Q: An arginine on a helix of HsaB, the reductase subunit of a flavin-dependent monooxygenase from Mycobacteriales, faces two aspartates of a 73-residue minibinder.

The target is HsaB: MTNAFSTHVLRDAYGRHPAGVVFVGAFVDGEPCGLTASSFVPVSLEPALVSFCVQKTSKTWPKLASSRSLGISVLSEGHKNAIRTLSAKSGNRFADVTVTTSDQGAVFVNSCGLWLEGEIDQIVDAGDHVIVVVRLTSVTVHDEEASPVIFYRSACRVLAADIDSAG

The binder starts as: GREALEELEDRVFDVRMYGSDEETVAEAYEELEAFREAFEASEDGKDPELRAEFYELASNFKEWYLLVKLVNQ

How is each change to the binder judged?

A: Structures and outcomes are all computed predictions, with nothing measured in a lab. Each design is compared with the template, the best binder so far.

Q: Binder Asp10 hydrogen-bonds to target His8 and salt-bridges that arginine, Arg11. Tyr18 lies against target Cys53, Gln55 and His129. Would Asp10 to Gln with Tyr18 to Phe be a gain or a loss?

A: A predicted loss. Gln10 bonds only to target Thr7, while Phe18 keeps its neighbours. Losing the charge opposite Arg11 is the likelier cause.

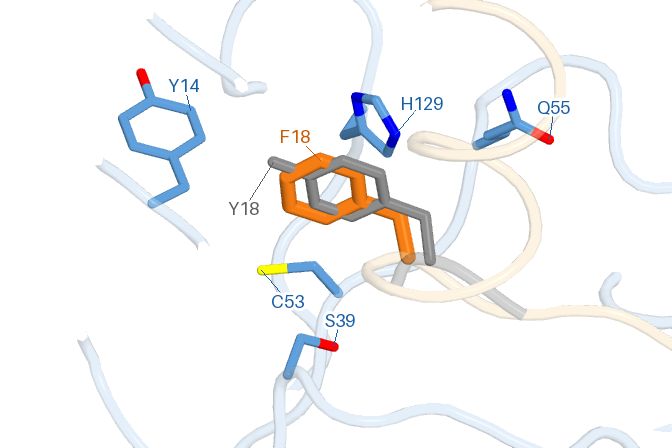
Tyr18 to Phe, old side chain gray and new orange, with target Cys53, Gln55 and His129 in blue. Each close-up shows one of several predicted models, with close polar atoms joined by dashes; the text counts only contacts that most of the models share.

Q: Asp14 salt-bridges target Arg11, and Glu63 pairs with target Lys80 and touches Ile83. With Asp14 to Glu and Glu63 to Gln, is the binder stronger or weaker?

A: Much weaker, by prediction. The binder cannot be placed reliably, so there are no contacts to explain why.

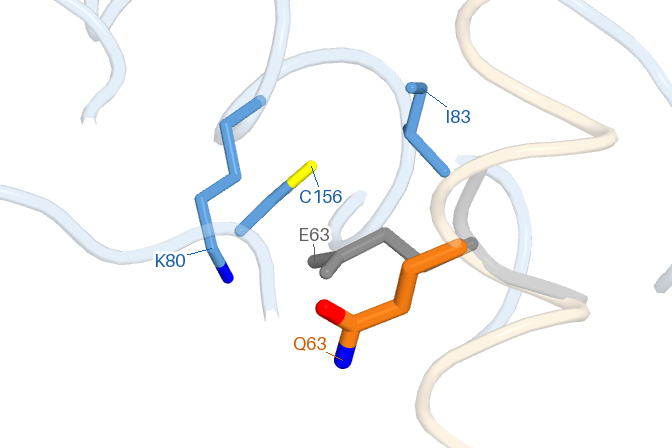
Glu63 to Gln, near target Lys80 and Ile83.

Q: Asp10 meets target His8 and Arg11, and loop residue Asp21 hydrogen-bonds to target Thr60. Does Asp10 to Glu with Asp21 to Lys weaken the interaction?

A: Yes, the modelled interaction weakens greatly. The arrangement becomes uncertain, and either the longer acid or the reversed charge could be responsible.

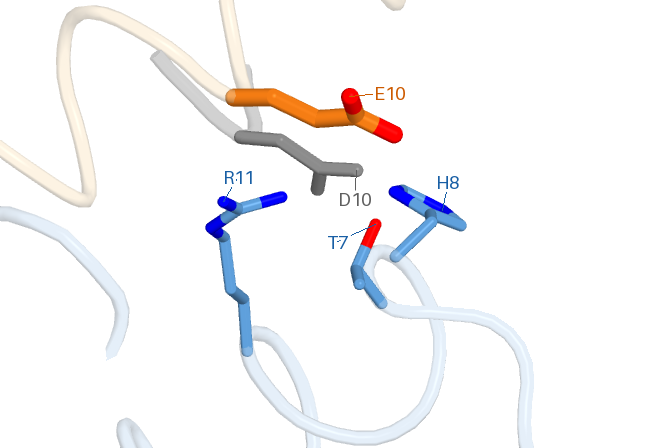
Asp10 to Glu, near target Thr7, His8 and Arg11.

Q: Phe13 sits among target Arg11, Tyr14, Gly15 and Phe151, and Arg16 meets target Ser38, Phe151 and Ser154. How does Phe13 to Trp with Arg16 to Gln fare?

A: It fares better in the prediction and becomes the template. Trp13 keeps those neighbours and also reaches Ser154, while Gln16 retains the hydrogen bonds. The larger ring may fill the site more fully, though neither change is isolated.

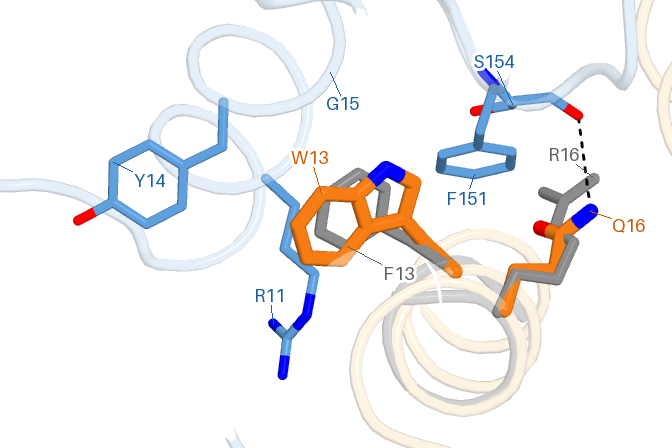
Phe13 to Trp and Arg16 to Gln, with target Tyr14, Phe151 and Ser154.

Q: Trp13 now fills that site, and Met17 rests on target Ser38 and Ser39, bonding backbone to backbone. Is complex formation favoured or disfavoured by Trp13 to Thr with Met17 to Ser?

A: Disfavoured, as modelled. Ser17 keeps the backbone bonds, but Thr13 touches only target Arg11, suggesting that the missing ring surface matters.

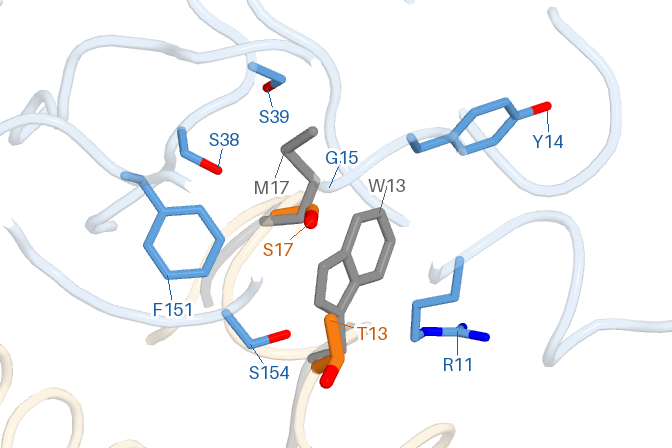
Trp13 to Thr and Met17 to Ser, with target Arg11, Ser38 and Phe151.

Q: Gln16 bonds to target Ser38 and Ser154, and Trp64, on the third helix, covers target Val21, Thr36 and Cys156. Should we expect improvement from Gln16 to Met with Trp64 to Phe?

A: No, expect little difference, and the template stays. Met16 lies against target Phe151 and Ser154, while Phe64 keeps only Thr36. Packing gained elsewhere may offset the smaller ring.

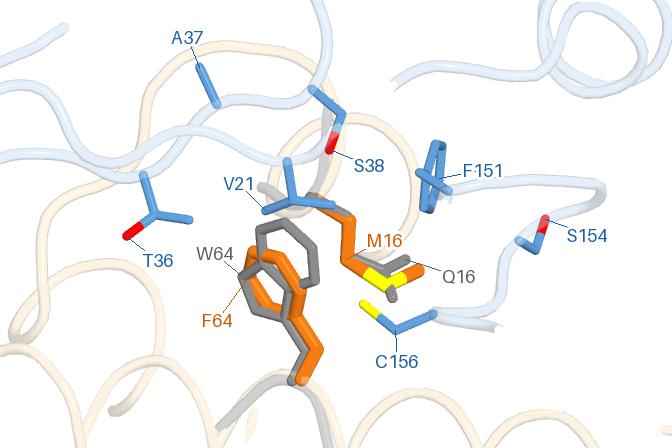
Gln16 to Met and Trp64 to Phe, with target Val21, Thr36 and Phe151.

Q: Tyr18 touches target Cys53, Gln55 and His129, and Val71 touches target Phe23, Leu75 and Val109. Is Tyr18 to Phe with Val71 to Leu a gain or a loss?

A: Neither, by prediction, so it is not kept. Phe18 adds target Ser39 and Leu71 adds Thr36. The hydroxyl seems dispensable, and leucine preserves the greasy contact.

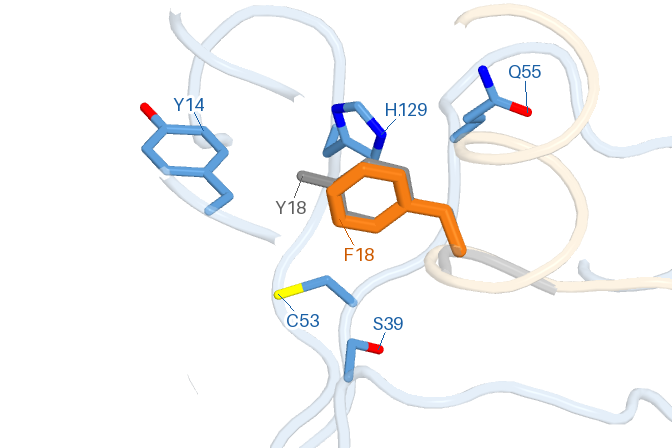
Tyr18 to Phe, near target Ser39, Cys53 and His129.

Q: Glu9 leans on target His8, and Leu66 on target Ile83. Do Glu9 to Lys and Leu66 to Ile make a stronger or weaker binder?

A: Weaker, as computed. Ile66 adds target Leu86, but Lys9 has no lasting contact. A positive charge may be unwelcome near target Arg11.

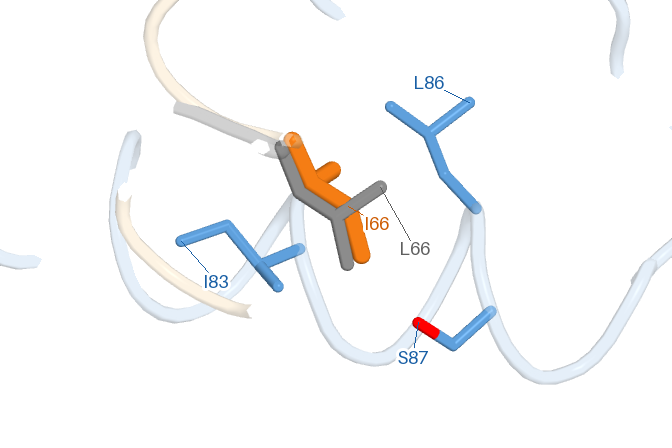
Leu66 to Ile, near target Ile83 and Leu86.

Q: Asn60 touches target Ala155, and Val71 sits in the target's Phe23 patch. Does Asn60 to Lys with Val71 to Thr weaken the interaction?

A: Yes, it is predicted to. Lys60 bonds to the backbone of target Arg153 but approaches Arg157, and Thr71 loses Phe23. Charge repulsion and a hydroxyl in a greasy patch are both plausible costs.

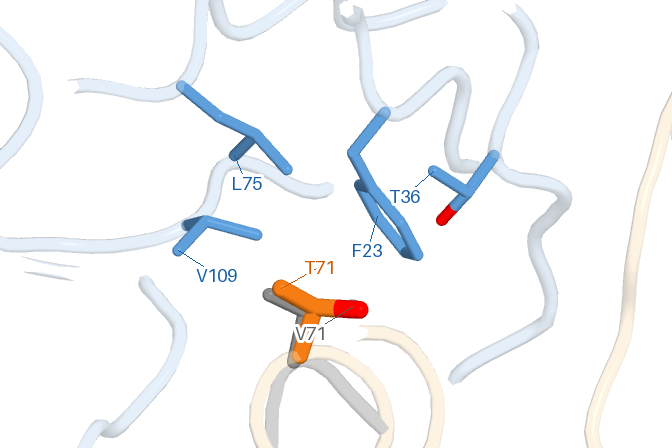
Val71 to Thr, near target Phe23, Leu75 and Val109.

Q: Met17 lies along target Ser38 and Ser39, and Asn60 beside target Ala155. How does Met17 to Ile with Asn60 to Ala fare?

A: Far worse, in the prediction. Ala60 still touches Ala155, but Ile17 trades its packing on the serines for target Phe151 and loses backbone pairing with Ser39. Branching close to the backbone may fit poorly here.

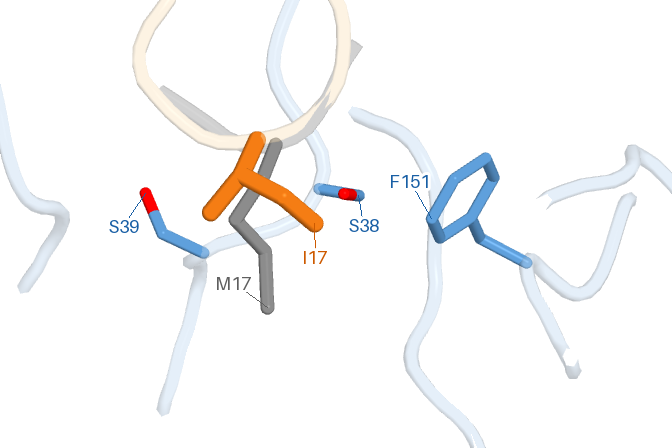
Met17 to Ile, near target Ser38, Ser39 and Phe151.

Q: With Met17 on those serines and Leu66 on target Ile83, is the complex favoured or disfavoured by Met17 to Lys and Leu66 to Asp?

A: Favoured, by prediction, and this becomes the template. Lys17 keeps the backbone pairing, adds hydrogen bonds to both serines and reaches target Phe151. Asp66 still touches Ile83. A long, unbranched chain with a polar tip may suit position 17, though the credit could be shared.

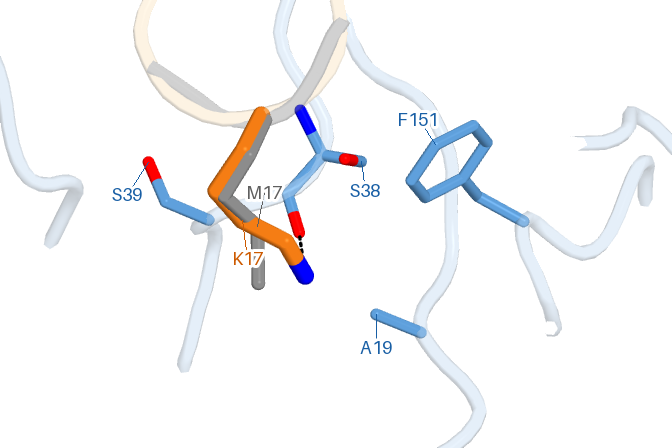
Met17 to Lys, near target Ser38, Ser39 and Phe151.

Q: Asp14 pairs with target Arg11, and Asp66 touches target Ile83. Should Asp14 to Ser with Asp66 to Ser improve the binder?

A: No, expect a decline. Ser66 keeps Ile83, but Ser14 only grazes target Gln55, which points to the lost salt bridge.

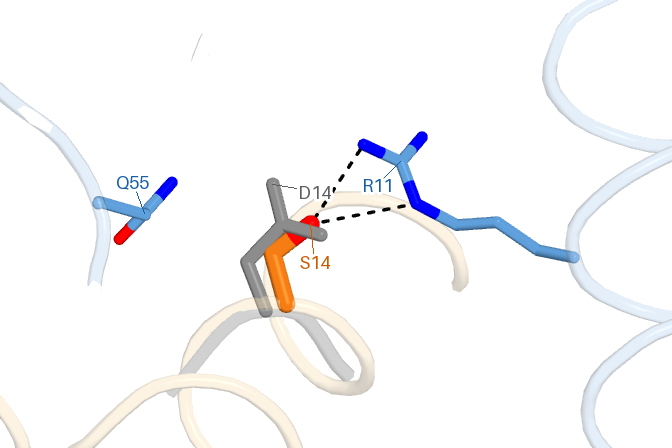
Asp14 to Ser, near target Arg11 and Gln55.

Q: Gly45, in a loop, has no lasting target contact, and Asn72 just brushes target Phe23, Gly34 and Thr36. Would Gly45 to Ala with Asn72 to Gln be a gain or a loss?

A: Neither, as modelled, so the template stands. Ala45 stays clear, while Gln72 bonds to Gly34 and Thr36 and rests against Phe23. Binder Val71 loses Phe23, so the contacts may simply be traded.

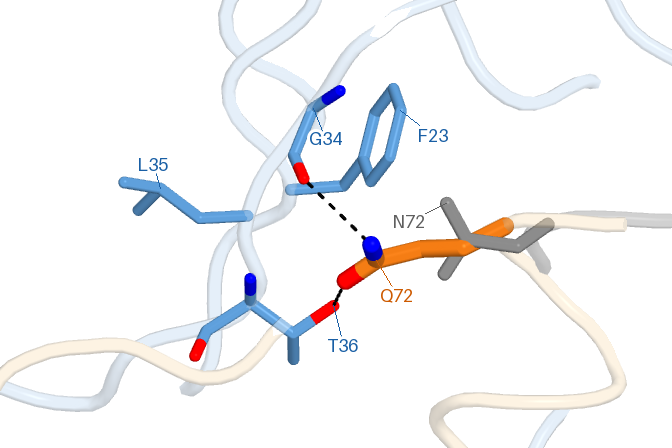
Asn72 to Gln, near target Phe23, Gly34 and Thr36.

Q: Asp14 holds target Arg11, and Lys17 meets target Ser38, Ser39 and Phe151. Does Asp14 to Asn with Lys17 to Tyr weaken the interaction?

A: Yes, the computed interaction weakens. Tyr17 keeps the packing and backbone pairing but drops the extra hydrogen bonds. Asn14 loses Arg11 despite its similar size, suggesting that charge matters there.

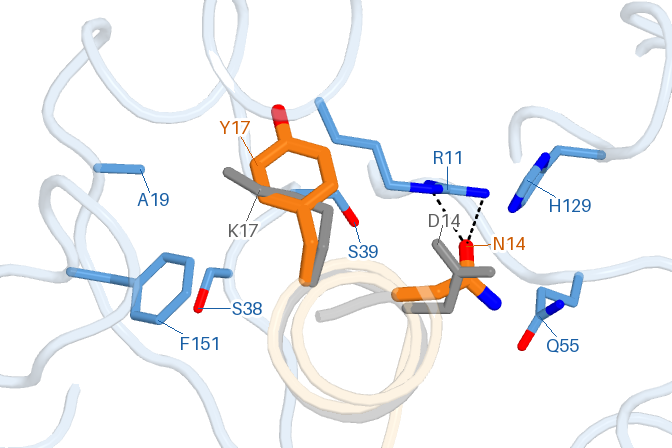
Asp14 to Asn and Lys17 to Tyr, with target Arg11, Ser38 and Ser39.

Q: Gln16 meets target Ser38 and Phe151, and Asp21 bonds to target Thr60. Is the binder stronger or weaker with Gln16 to Ile and Asp21 to Ser?

A: Much weaker, by prediction. Ile16 loses a hydrogen bond to Ser38, while Ser21 keeps Thr60. These modest differences do not explain so large a drop.

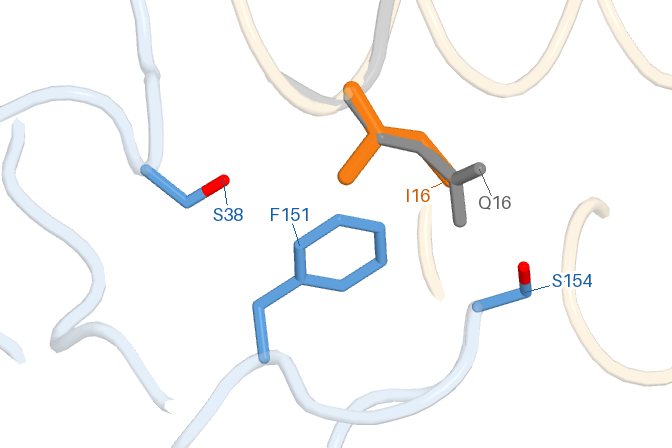
Gln16 to Ile, near target Ser38 and Phe151.

Q: Val15 grazes target Thr36, and Glu63 salt-bridges target Lys80 and touches Ile83. How does Val15 to Leu with Glu63 to Asp fare?

A: It is predicted to fare better, and both changes enter the template. Leu15 still only grazes Thr36, and Asp63 keeps Ile83 but gives up Lys80. The contacts leave the gain unexplained, though that salt bridge appears unnecessary.

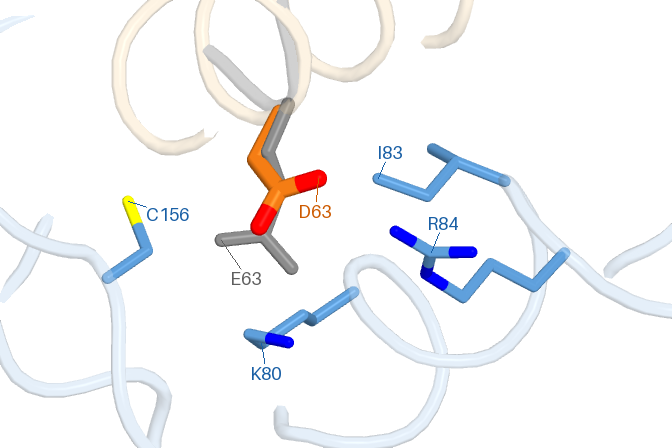
Glu63 to Asp, near target Lys80 and Ile83.

Q: Asp14 now bonds to target Gln55 as well as Arg11, and Asn72 skims target Phe23, Gly34 and Thr36. Is the complex favoured or disfavoured by Asp14 to Phe with Asn72 to Gln?

A: Disfavoured, as computed. Gln72 engages Phe23 and Gly34, but Phe14 loses both polar links. Since Gln72 appears in an earlier neutral design, removing the aspartate is the likelier cause.

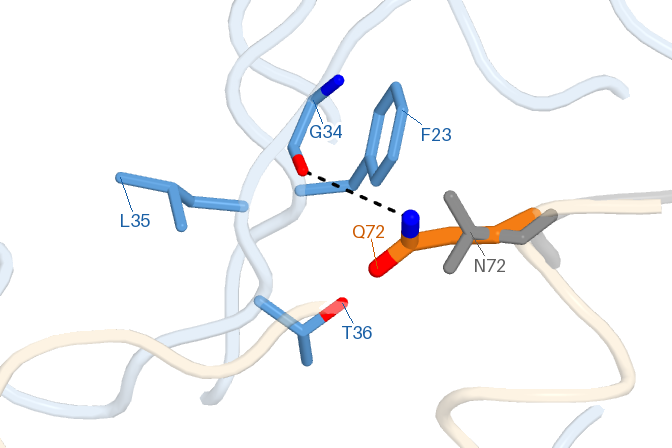
Asn72 to Gln, beside target Phe23 and Gly34.

Q: Glu27, on the second helix, has no stable target contact. Asn60 touches target Ala155 and now bonds to the backbone of Ser154. Should we expect improvement from Glu27 to Trp with Asn60 to Ile?

A: No, a decline is expected. Trp27 finds no partner, and Ile60 keeps only Ala155. A small, neutral polar side chain may suit position 60 better.

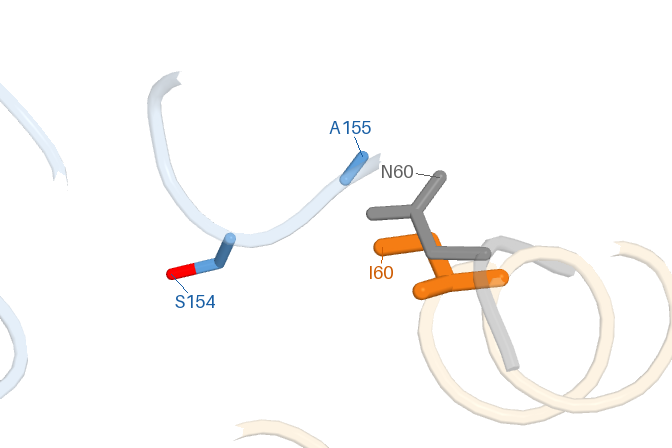
Asn60 to Ile, near target Ser154 and Ala155.

Q: Asp14 links target Arg11 and Gln55, and loop residue Ser20 pairs its backbone with target Thr36. Would Asp14 to Thr with Ser20 to Leu be a gain or a loss?

A: A large predicted loss. No dependable arrangement emerges, so the missing charge and a crowded loop are only possible explanations.

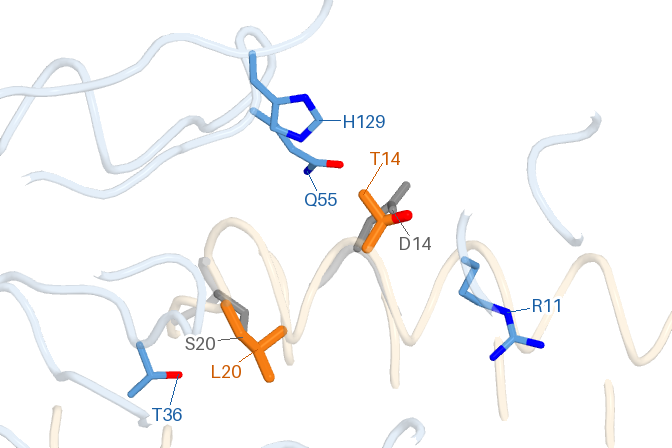
Asp14 to Thr and Ser20 to Leu, with target Arg11, Thr36 and Gln55.

Q: Which design comes out best overall?

A: The one carrying Phe13 to Trp, Val15 to Leu, Arg16 to Gln, Met17 to Lys, Glu63 to Asp and Leu66 to Asp. It is predicted to be far better than the start, with a confidently modelled interface.

Its sequence is: GREALEELEDRVWDLQKYGSDEETVAEAYEELEAFREAFEASEDGKDPELRAEFYELASNFKDWYDLVKLVNQ

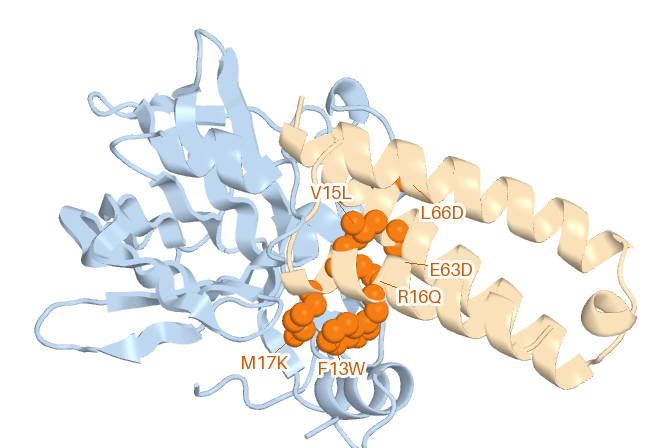
The final complex, target pale blue and binder pale orange, with side chains that differ from the start as orange spheres.

Q: What does this target want from a binder?

A: Changes come in pairs, so single positions are judged by inference. On the binder's first helix, the predictions favour aspartates at 10 and 14 facing target Arg11, and a large aromatic at 13 against target Tyr14 and Phe151. They favour unbranched side chains at 16 and 17, with the backbone paired to target Ser38 and Ser39, and accept either Tyr or Phe at 18. In the loop, Ser20 and Asp21 seem best left alone.

On the third helix, they favour Asn60 beside target Ser154, an aromatic at 64 and a hydrophobic residue at 71, while aspartates fit at 63 and 66. They argue against replacing either acid facing Arg11, shrinking 13, putting isoleucine at 16 or 17, or placing lysine at 9 or 60.